# Reading the interface between a minibinder and holo-[acyl-carrier-protein] synthase

Our target was holo-[acyl-carrier-protein] synthase: MAGFDGQFSVGIDIEDIGRFKKLNLKEDKVFLNKVFTKKELKYSFSKKNFGQHLAVRYVAKEAVVKALGNKKIAYNKIEIVNDKSGRPGAVIANKRFKDINIKISLSHCSDKAVAMALLI

We began with this 66-residue minibinder: DDDDDDDISIEQILQLLKYILEEGDADDEDDRRFLRYIKRFVKKAKVKDPEDRKLKEEILEILERQ

Computed backbone of the complex, before any changes:
């Protein structure tokens, strides 16, 4: 999938949820703070199944980066949020991307999470 | 989606509490509201396991200092 001008309008990614079930908020704090925002970590680790919540956010960030043409963005600068109706979206704390409207779709099964990101 | 598990362990609560206190913003209203909720929840928690009882006491001691 080659990007002209370094920009893609759509991105998709899939990940194993099991990768995230092994993470520990104390032991893996440096890694977790690099990949997730503090709000995402507080929310995810407030749930018993925190691994699934981390996985869907990680795969969504991967999808967003792909939709942006694989531009360098620190993952903790991409926040996966829910709007008032509960639909997922992404907010990027970077001036280069302030005008980009990003739509997210998420799904999972017992062991996999998938995300798609669209630039509108 | 986010409500299939509503009973996290006392150990997980303590880890989350320590994370919030170390990495959080003291002026963050959501963090303060969460800390008040945890204090109420932990006070009501029925704890049979001796190790969990120690963790419960540690959580409450930390929260009283805030």
């Amino acid at each position: 999938m080659a990007g002209f001008d370094g920009q893609f309008s759509v991105g998709i990614d899939i990940e194993d949820i099991g990768r995230f079930k092994k993470l520990n908020l104390k032991e893996d704090k440096v890694f977790l703070n690099k990949v997730f925002t503090k709000k995402e970590l507080k929310y995810s680790f407030s749930k018993k199944n925190f691994g699934q919540h981390l996985a869907v956010r990680y795969v969504a960030k991967e999808a967003v980066v792909k939709a942006l043409g694989n531009k360098k963005i620190a993952y903790n600068k991409i926040e996966i949020v829910n709007d008032k109706s509960g639909r997922p979206g992404a907010v990027i704390a970077n001036k280069r991307f302030k005008d980009i409207n990003i739509k997210i779709s998420l799904s999972h099964c017992s062991d996999k999470a998938v995300a798609m990101a669209l630039l509108i | 989606d986010d409500d299939d598990d509503d009973d996290i362990s006392i150990e997980q609560i303590l880890q989350l509490l320590k994370y919030i206190l170390e990495e959080g913003d003291a002026d963050d209203e959501d963090d303060r509201r969460f800390l008040r909720y945890i204090k109420r929840f932990v006070k009501k928690a029925k704890v049979k396991d001796p190790e969990d009882r120690k963790l419960k006491e540690e959580i409450l001691e930390i929260l009283e200092r805030q």

The site was rich in lysine. The target's helices contributed K29, N33, K38, L41, K42, F45, S46 and F50, and its loops added N24, L25, K26, K47 and K48. The binder faced them mainly with helix 1, joined by nearby loops and helix 2.

Every structure and binding outcome here was computed, and none was measured. Each mutant was built on the best design so far, the working design, and compared with it.

## Helix 2 and the acidic side chains

We started with Y37→H in the binder's helix 2, where the tyrosine had no steady contact with the target. It left the predicted hold about as it was. Histidine made no steady contact either, and although binder D4 now met target K47, we kept the tyrosine.

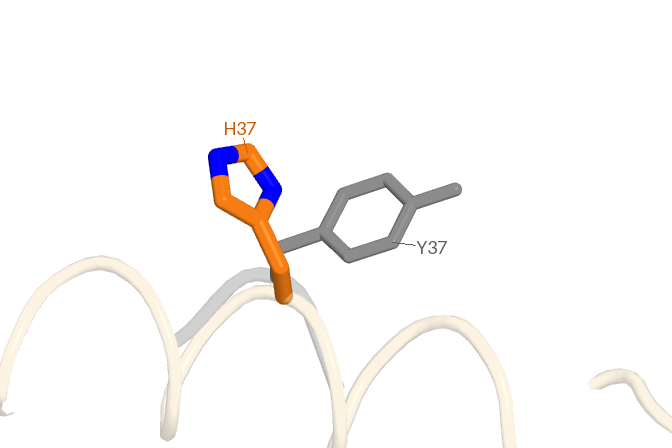
Y37→H, with the old side chain gray and the new one orange; target residues, blue in these close-ups, are too distant to appear. Dashes in these pictures mark polar contacts in a single prediction; the text goes by what most predictions agree on, which may be fewer bonds.

Also in helix 2, F34→L replaced a ring with no steady target contact. What it produced was tighter predicted binding, and this mutant became the working design. The leucine lay against target K42, and binder D7 gained a salt bridge to target K48. A lysine has a greasy stem beneath its charge, and leucine probably fitted that stem better than the rigid ring did.

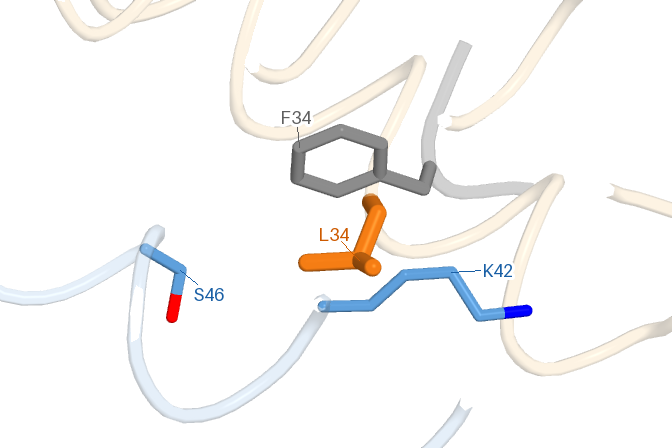
F34→L beside target K42 and S46.

E23→H altered a helix 1 glutamate that rested against target K29 and K38, formed salt bridges with both, and had a backbone hydrogen bond to K38. With histidine swapped in, the binder was predicted to be far weaker, and no reliable bound pose emerged. A mostly neutral ring presumably could not replace a negative charge between lysines.

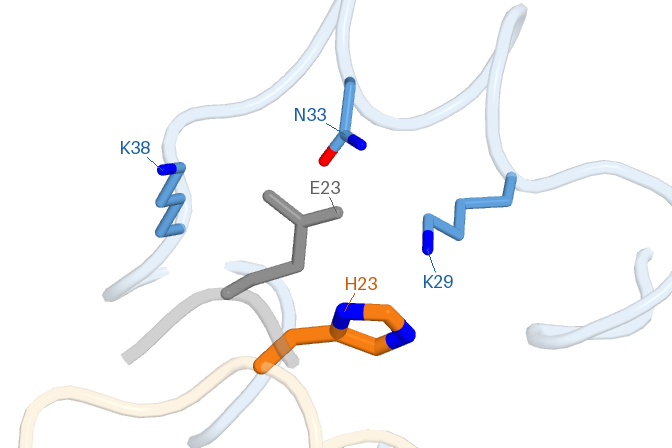
E23→H, overlaid on the earlier pose, with target K29, N33 and K38.

D31→N changed a helix 2 aspartate that touched target K42 and formed a salt bridge with it. This left the modelled grip far looser, again without a trustworthy pose. Asparagine has nearly the shape of aspartate, so the missing charge was the likely cause.

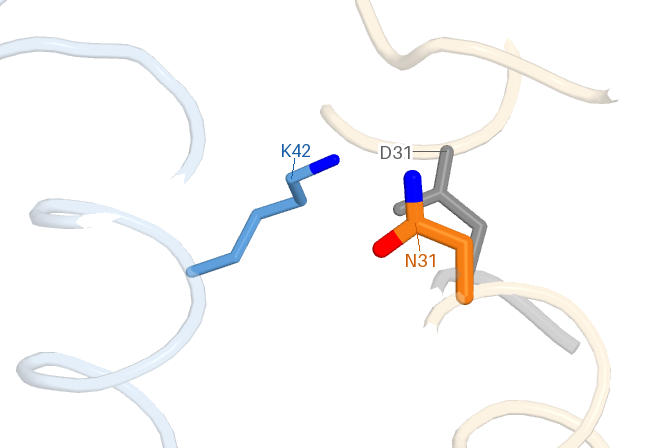
D31→N, overlaid on the earlier pose, with target K42.

D3→E lengthened a side chain in the binder's acidic N-terminal tail that had no steady partner. Predicted binding was essentially unaltered. The glutamate found no partner either, and despite a new salt bridge from binder D30 to target K39, the change was not kept.

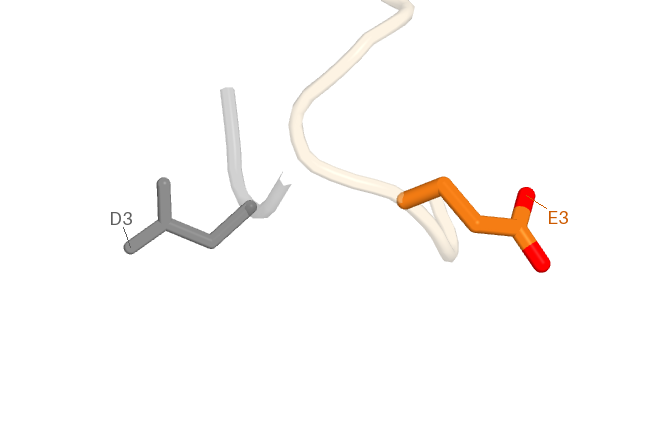
D3→E, with the old binder overlaid on the new pose and no target residue near enough to draw.

## Helix 1 and the N-terminal tail

E22→Y put an aromatic ring where the binder's helix 1 had a salt bridge to target K29. The mutant ended up a far weaker binder in the prediction, and could not be placed with confidence. Either the lost charge or the added bulk might have been responsible.

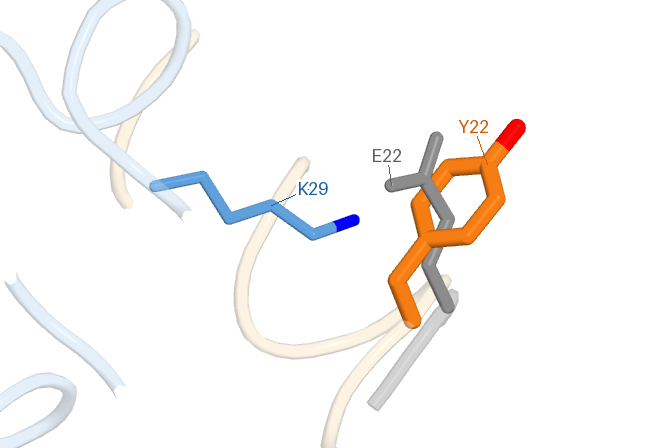
E22→Y, overlaid on the earlier pose, with target K29.

E22→A replaced that same partner of K29 with a small side chain. It, too, left the computed hold far looser. Alanine only grazed K29, and binder I20 lost its contact with target K42. With both a large and a small replacement faring badly, charge looked like the better explanation.

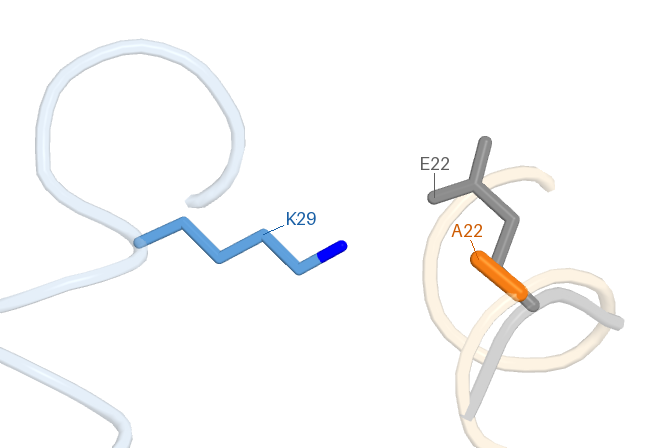
E22→A beside target K29.

Q15→N shortened a helix 1 side chain that only brushed target N24, L25 and K26. The result was tighter predicted binding, and we carried it forward. Asparagine settled against K26 and binder L16 reached target L25, although binder D7 lost its salt bridge to K48. The shorter amide may have let the helix sit more snugly against this target loop.

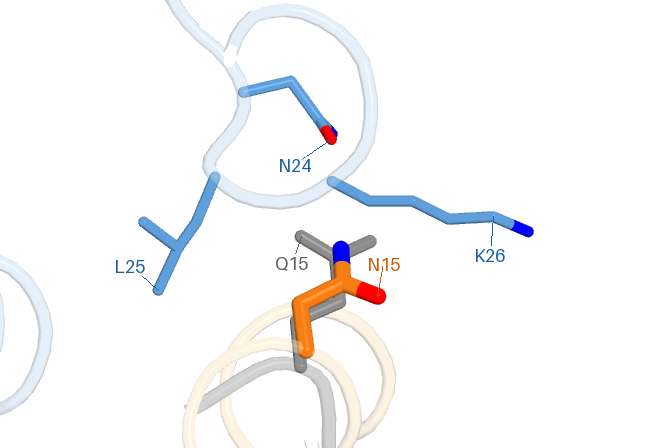
Q15→N with target N24, L25 and K26.

Back in the tail, D5→E changed a residue in faint contact with target K48. The mutant was expected to bind much like the working design, which we retained. The glutamate had no steady contact, suggesting that the faint one had mattered little.

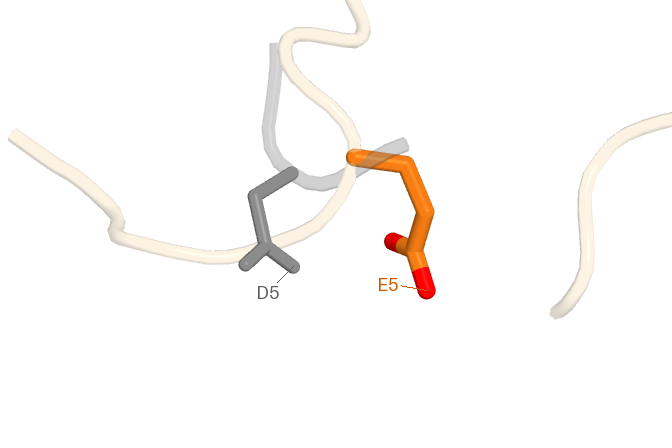
D5→E, with no target residue close enough to show.

E22→L offered target K29 a hydrophobic side chain in place of its salt bridge partner. This left the predicted hold far looser, with no dependable pose. Tyrosine, alanine and leucine differ widely in shape, but all lack the negative charge that K29 apparently needed.

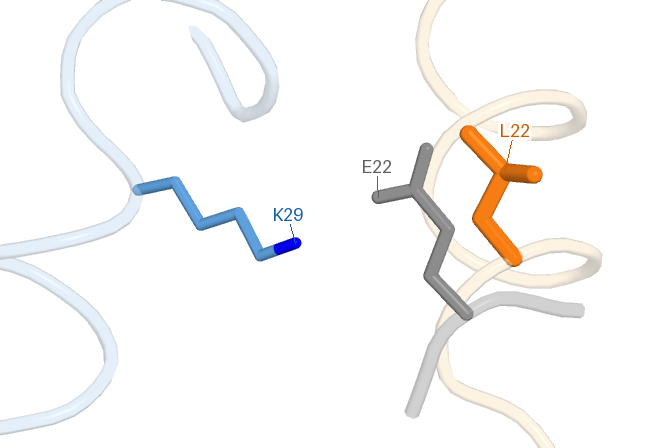
E22→L, overlaid on the earlier pose, with target K29.

Then came a pair, S9→P in the loop before helix 1 and K18→Q within the helix, where neither original residue touched the target steadily. Together they produced tighter modelled binding and became part of the working design. P9 made no steady contact and Q18 skimmed target K26. Binder N15 gained a hydrogen bond to target N24, while binder I8 lost touch with target S46. Proline may have steadied the start of the helix, and removing a positive charge may have eased repulsion from K26, but we could not credit either change separately.

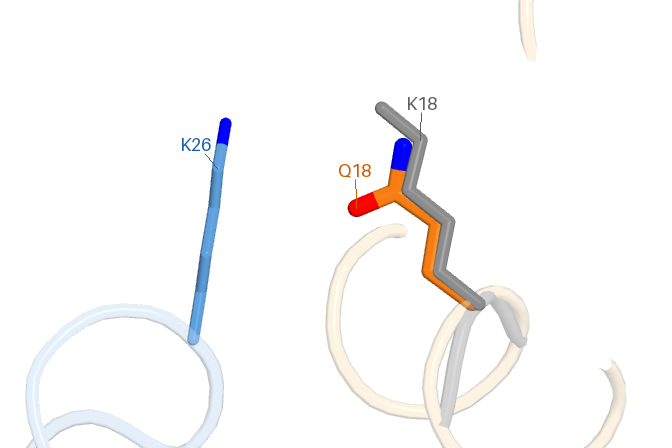
K18→Q beside target K26.

D7→P and G24→D both fell in binder loops, where D7 had grazed target K48 and G24 had no steady contact. With these swapped in, the binder was predicted to be weaker, so we set them aside. P7 still grazed K48 and D24 found no partner. Binder I8 regained S46, but binder E23 no longer lay against K29. Losing a flexible glycine might have disturbed its neighbor E23, though the proline could also have been responsible.

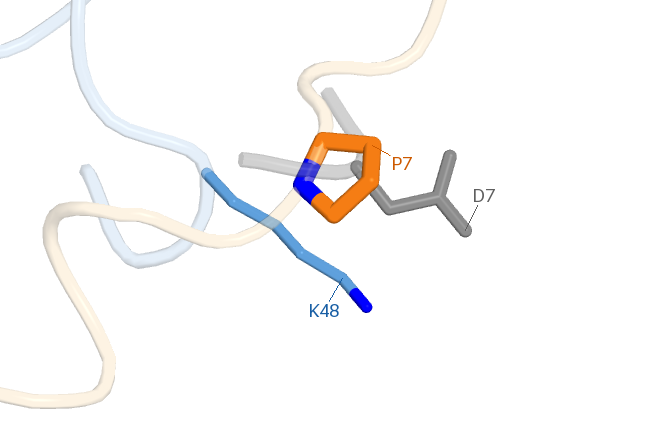
D7→P beside target K48.

## Around K42 and along the edges of the site

D31→N came up again on the updated working design, where the aspartate still touched target K42 and paired with its charge. It left the predicted hold far looser, with no credible pose. The intervening gains evidently could not make up for that salt bridge.

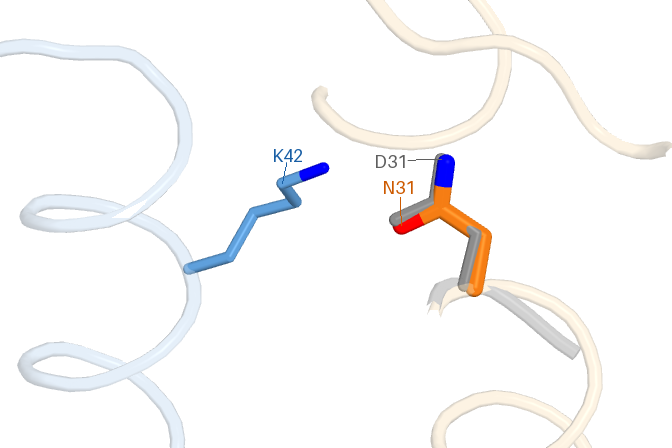
D31→N, overlaid on the preceding pose, with target K42.

E11→P and N15→G arrived together in helix 1. Binder E11 had brushed target N24, while N15 had hydrogen-bonded to N24 and rested on K26. What the pair produced was weaker computed binding, and it was dropped. P11 had no steady contact, G15 only grazed target L25, and binder Y19 lost a contact with target K38. Losing the amide probably hurt, but proline and glycine can also both destabilize a helix, so the blame stayed unassigned.

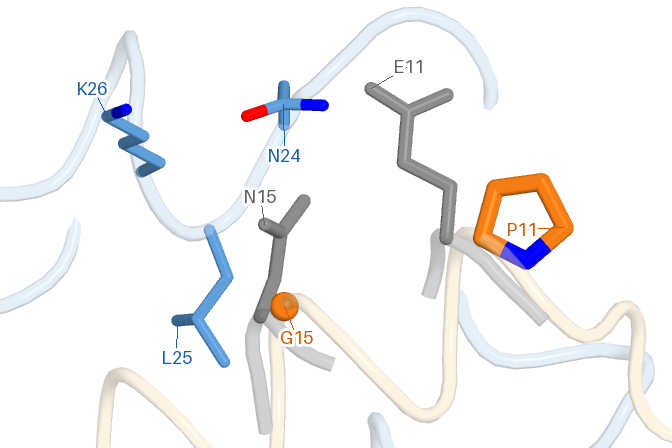
N15→G and E11→P with target N24, L25 and K26.

D3→E and D6→E changed the tail, where D3 now skimmed target K48 and D6 had no steady partner. This mutant was predicted to bind about like the working design and did not replace it. Neither glutamate engaged the target steadily, and the tail's charge was the same.

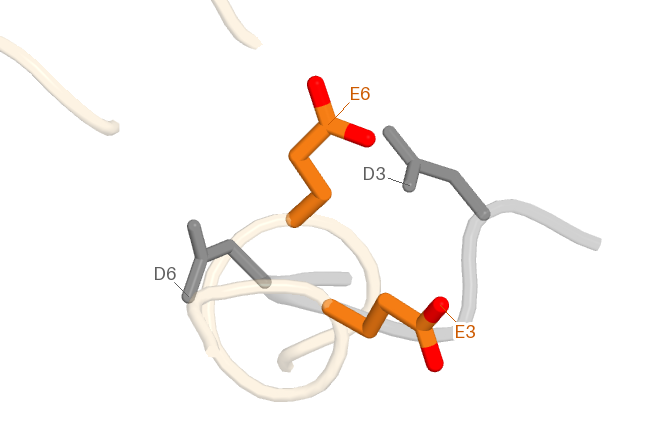
D3→E and D6→E, with the old binder overlaid on the new pose and no target residue within range.

D3→E then returned alone, replacing the aspartate that skimmed K48. It left the modelled hold about where it had been, and was not kept. Again the glutamate had no steady contact, so either acid seemed to serve here.

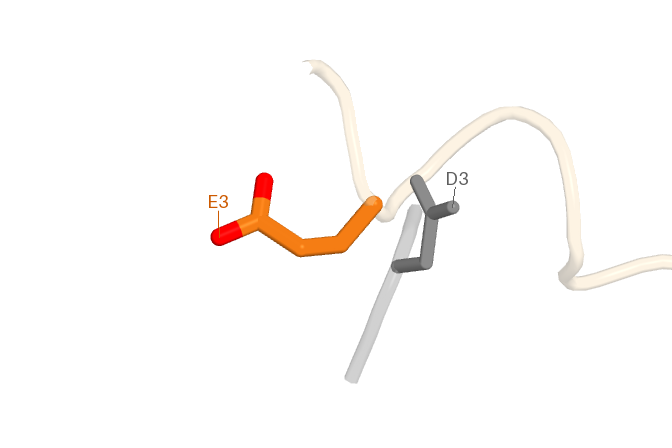
D3→E, with no target residue near enough to appear.

D30→E lengthened a helix 2 side chain with no steady target contact. Predicted binding came out essentially unaltered, and we stayed with aspartate. The extra reach brought no lasting contact, even with target K39 nearby.

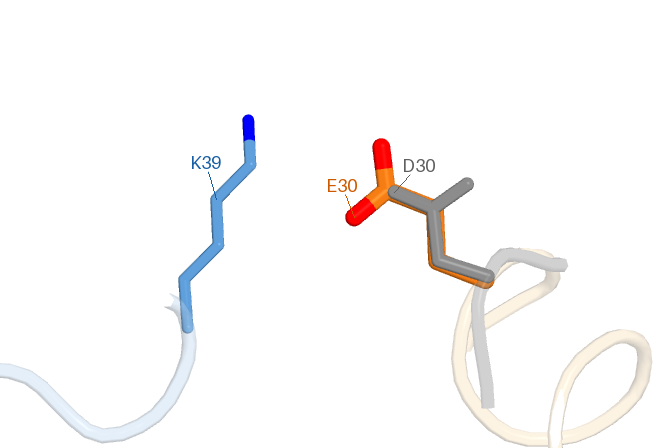
D30→E near target K39.

L16→V shortened a helix 1 residue nestled among target L25, K42, F45 and S46. With valine, the binder ended up weaker in the prediction, so leucine stayed. Valine reached only F45, and binder N15 lost its contacts with target N24 and K26. The smaller side chain probably left the patch underfilled and loosened its neighbor.

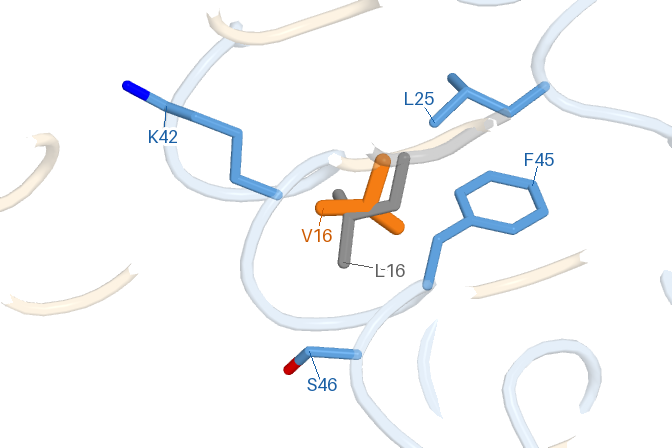
L16→V among target L25, K42, F45 and S46.

Y19→W enlarged a helix 1 ring that lay against target L25, K29, N33, K38, L41 and K42 and hydrogen-bonded to N33. It left the predicted hold looser and was not adopted. Tryptophan kept the hydrogen bond and most of the packing, but binder L16 and I20 lost contact with K42, and binder E23 no longer rested on K29. The bigger ring seemed to hold its place at its neighbors' expense.

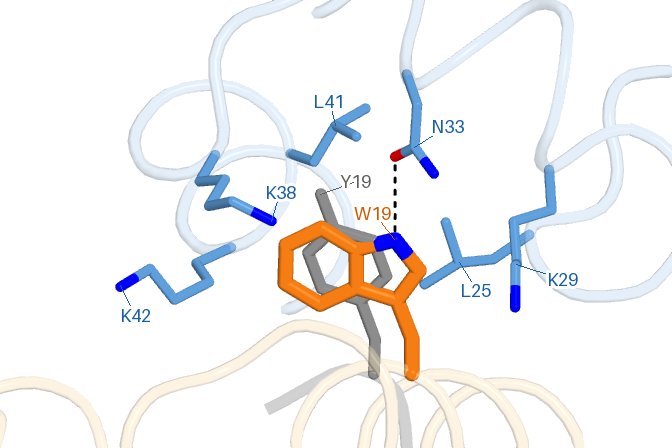
Y19→W with target L25, K29, N33, K38, L41 and K42.

## What the target asked of a binder

The best design carried F34→L, Q15→N, S9→P and K18→Q. It had a confidently modelled interface and was predicted to bind far better than our starting point.

Its sequence was: DDDDDDDIPIEQILNLLQYILEEGDADDEDDRRLLRYIKRFVKKAKVKDPEDRKLKEEILEILERQ

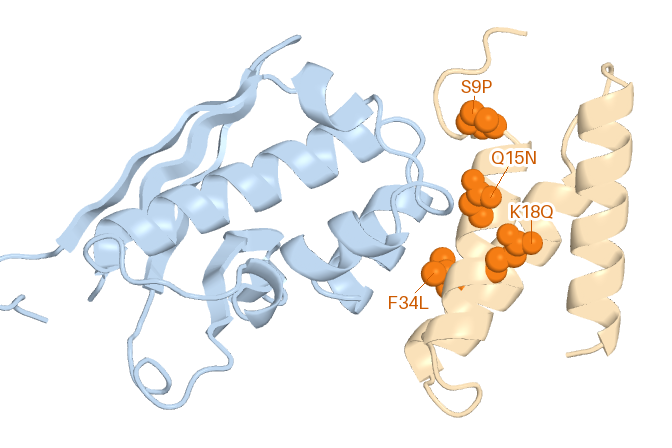
The final complex, with the target pale blue, the binder pale orange and the side chains that differ from the start as orange spheres.

Above all, the predictions favored acids facing the target's lysines: binder E22 at K29, E23 at K29 and K38, and D31 at K42. Every uncharged replacement tried at those positions carried a large predicted cost.

They also favored closely fitted packing, with leucine rather than valine at binder position 16, tyrosine rather than tryptophan at 19, and leucine rather than phenylalanine at 34, which joined I20 against target K42. Toward target N24 and K26 they preferred the short amide of N15, and they favored P9 and Q18 as a pair. Binder I8 rested on target K47 and K48, and Q12 hydrogen-bonded to the backbone of target F45 and K47, though neither position was varied.

Exchanging aspartate for glutamate in the tail or at position 30 made little predicted difference. What the predictions warned against was neutralizing the paired acids, shrinking L16, enlarging Y19, and the combinations of D7→P with G24→D and E11→P with N15→G.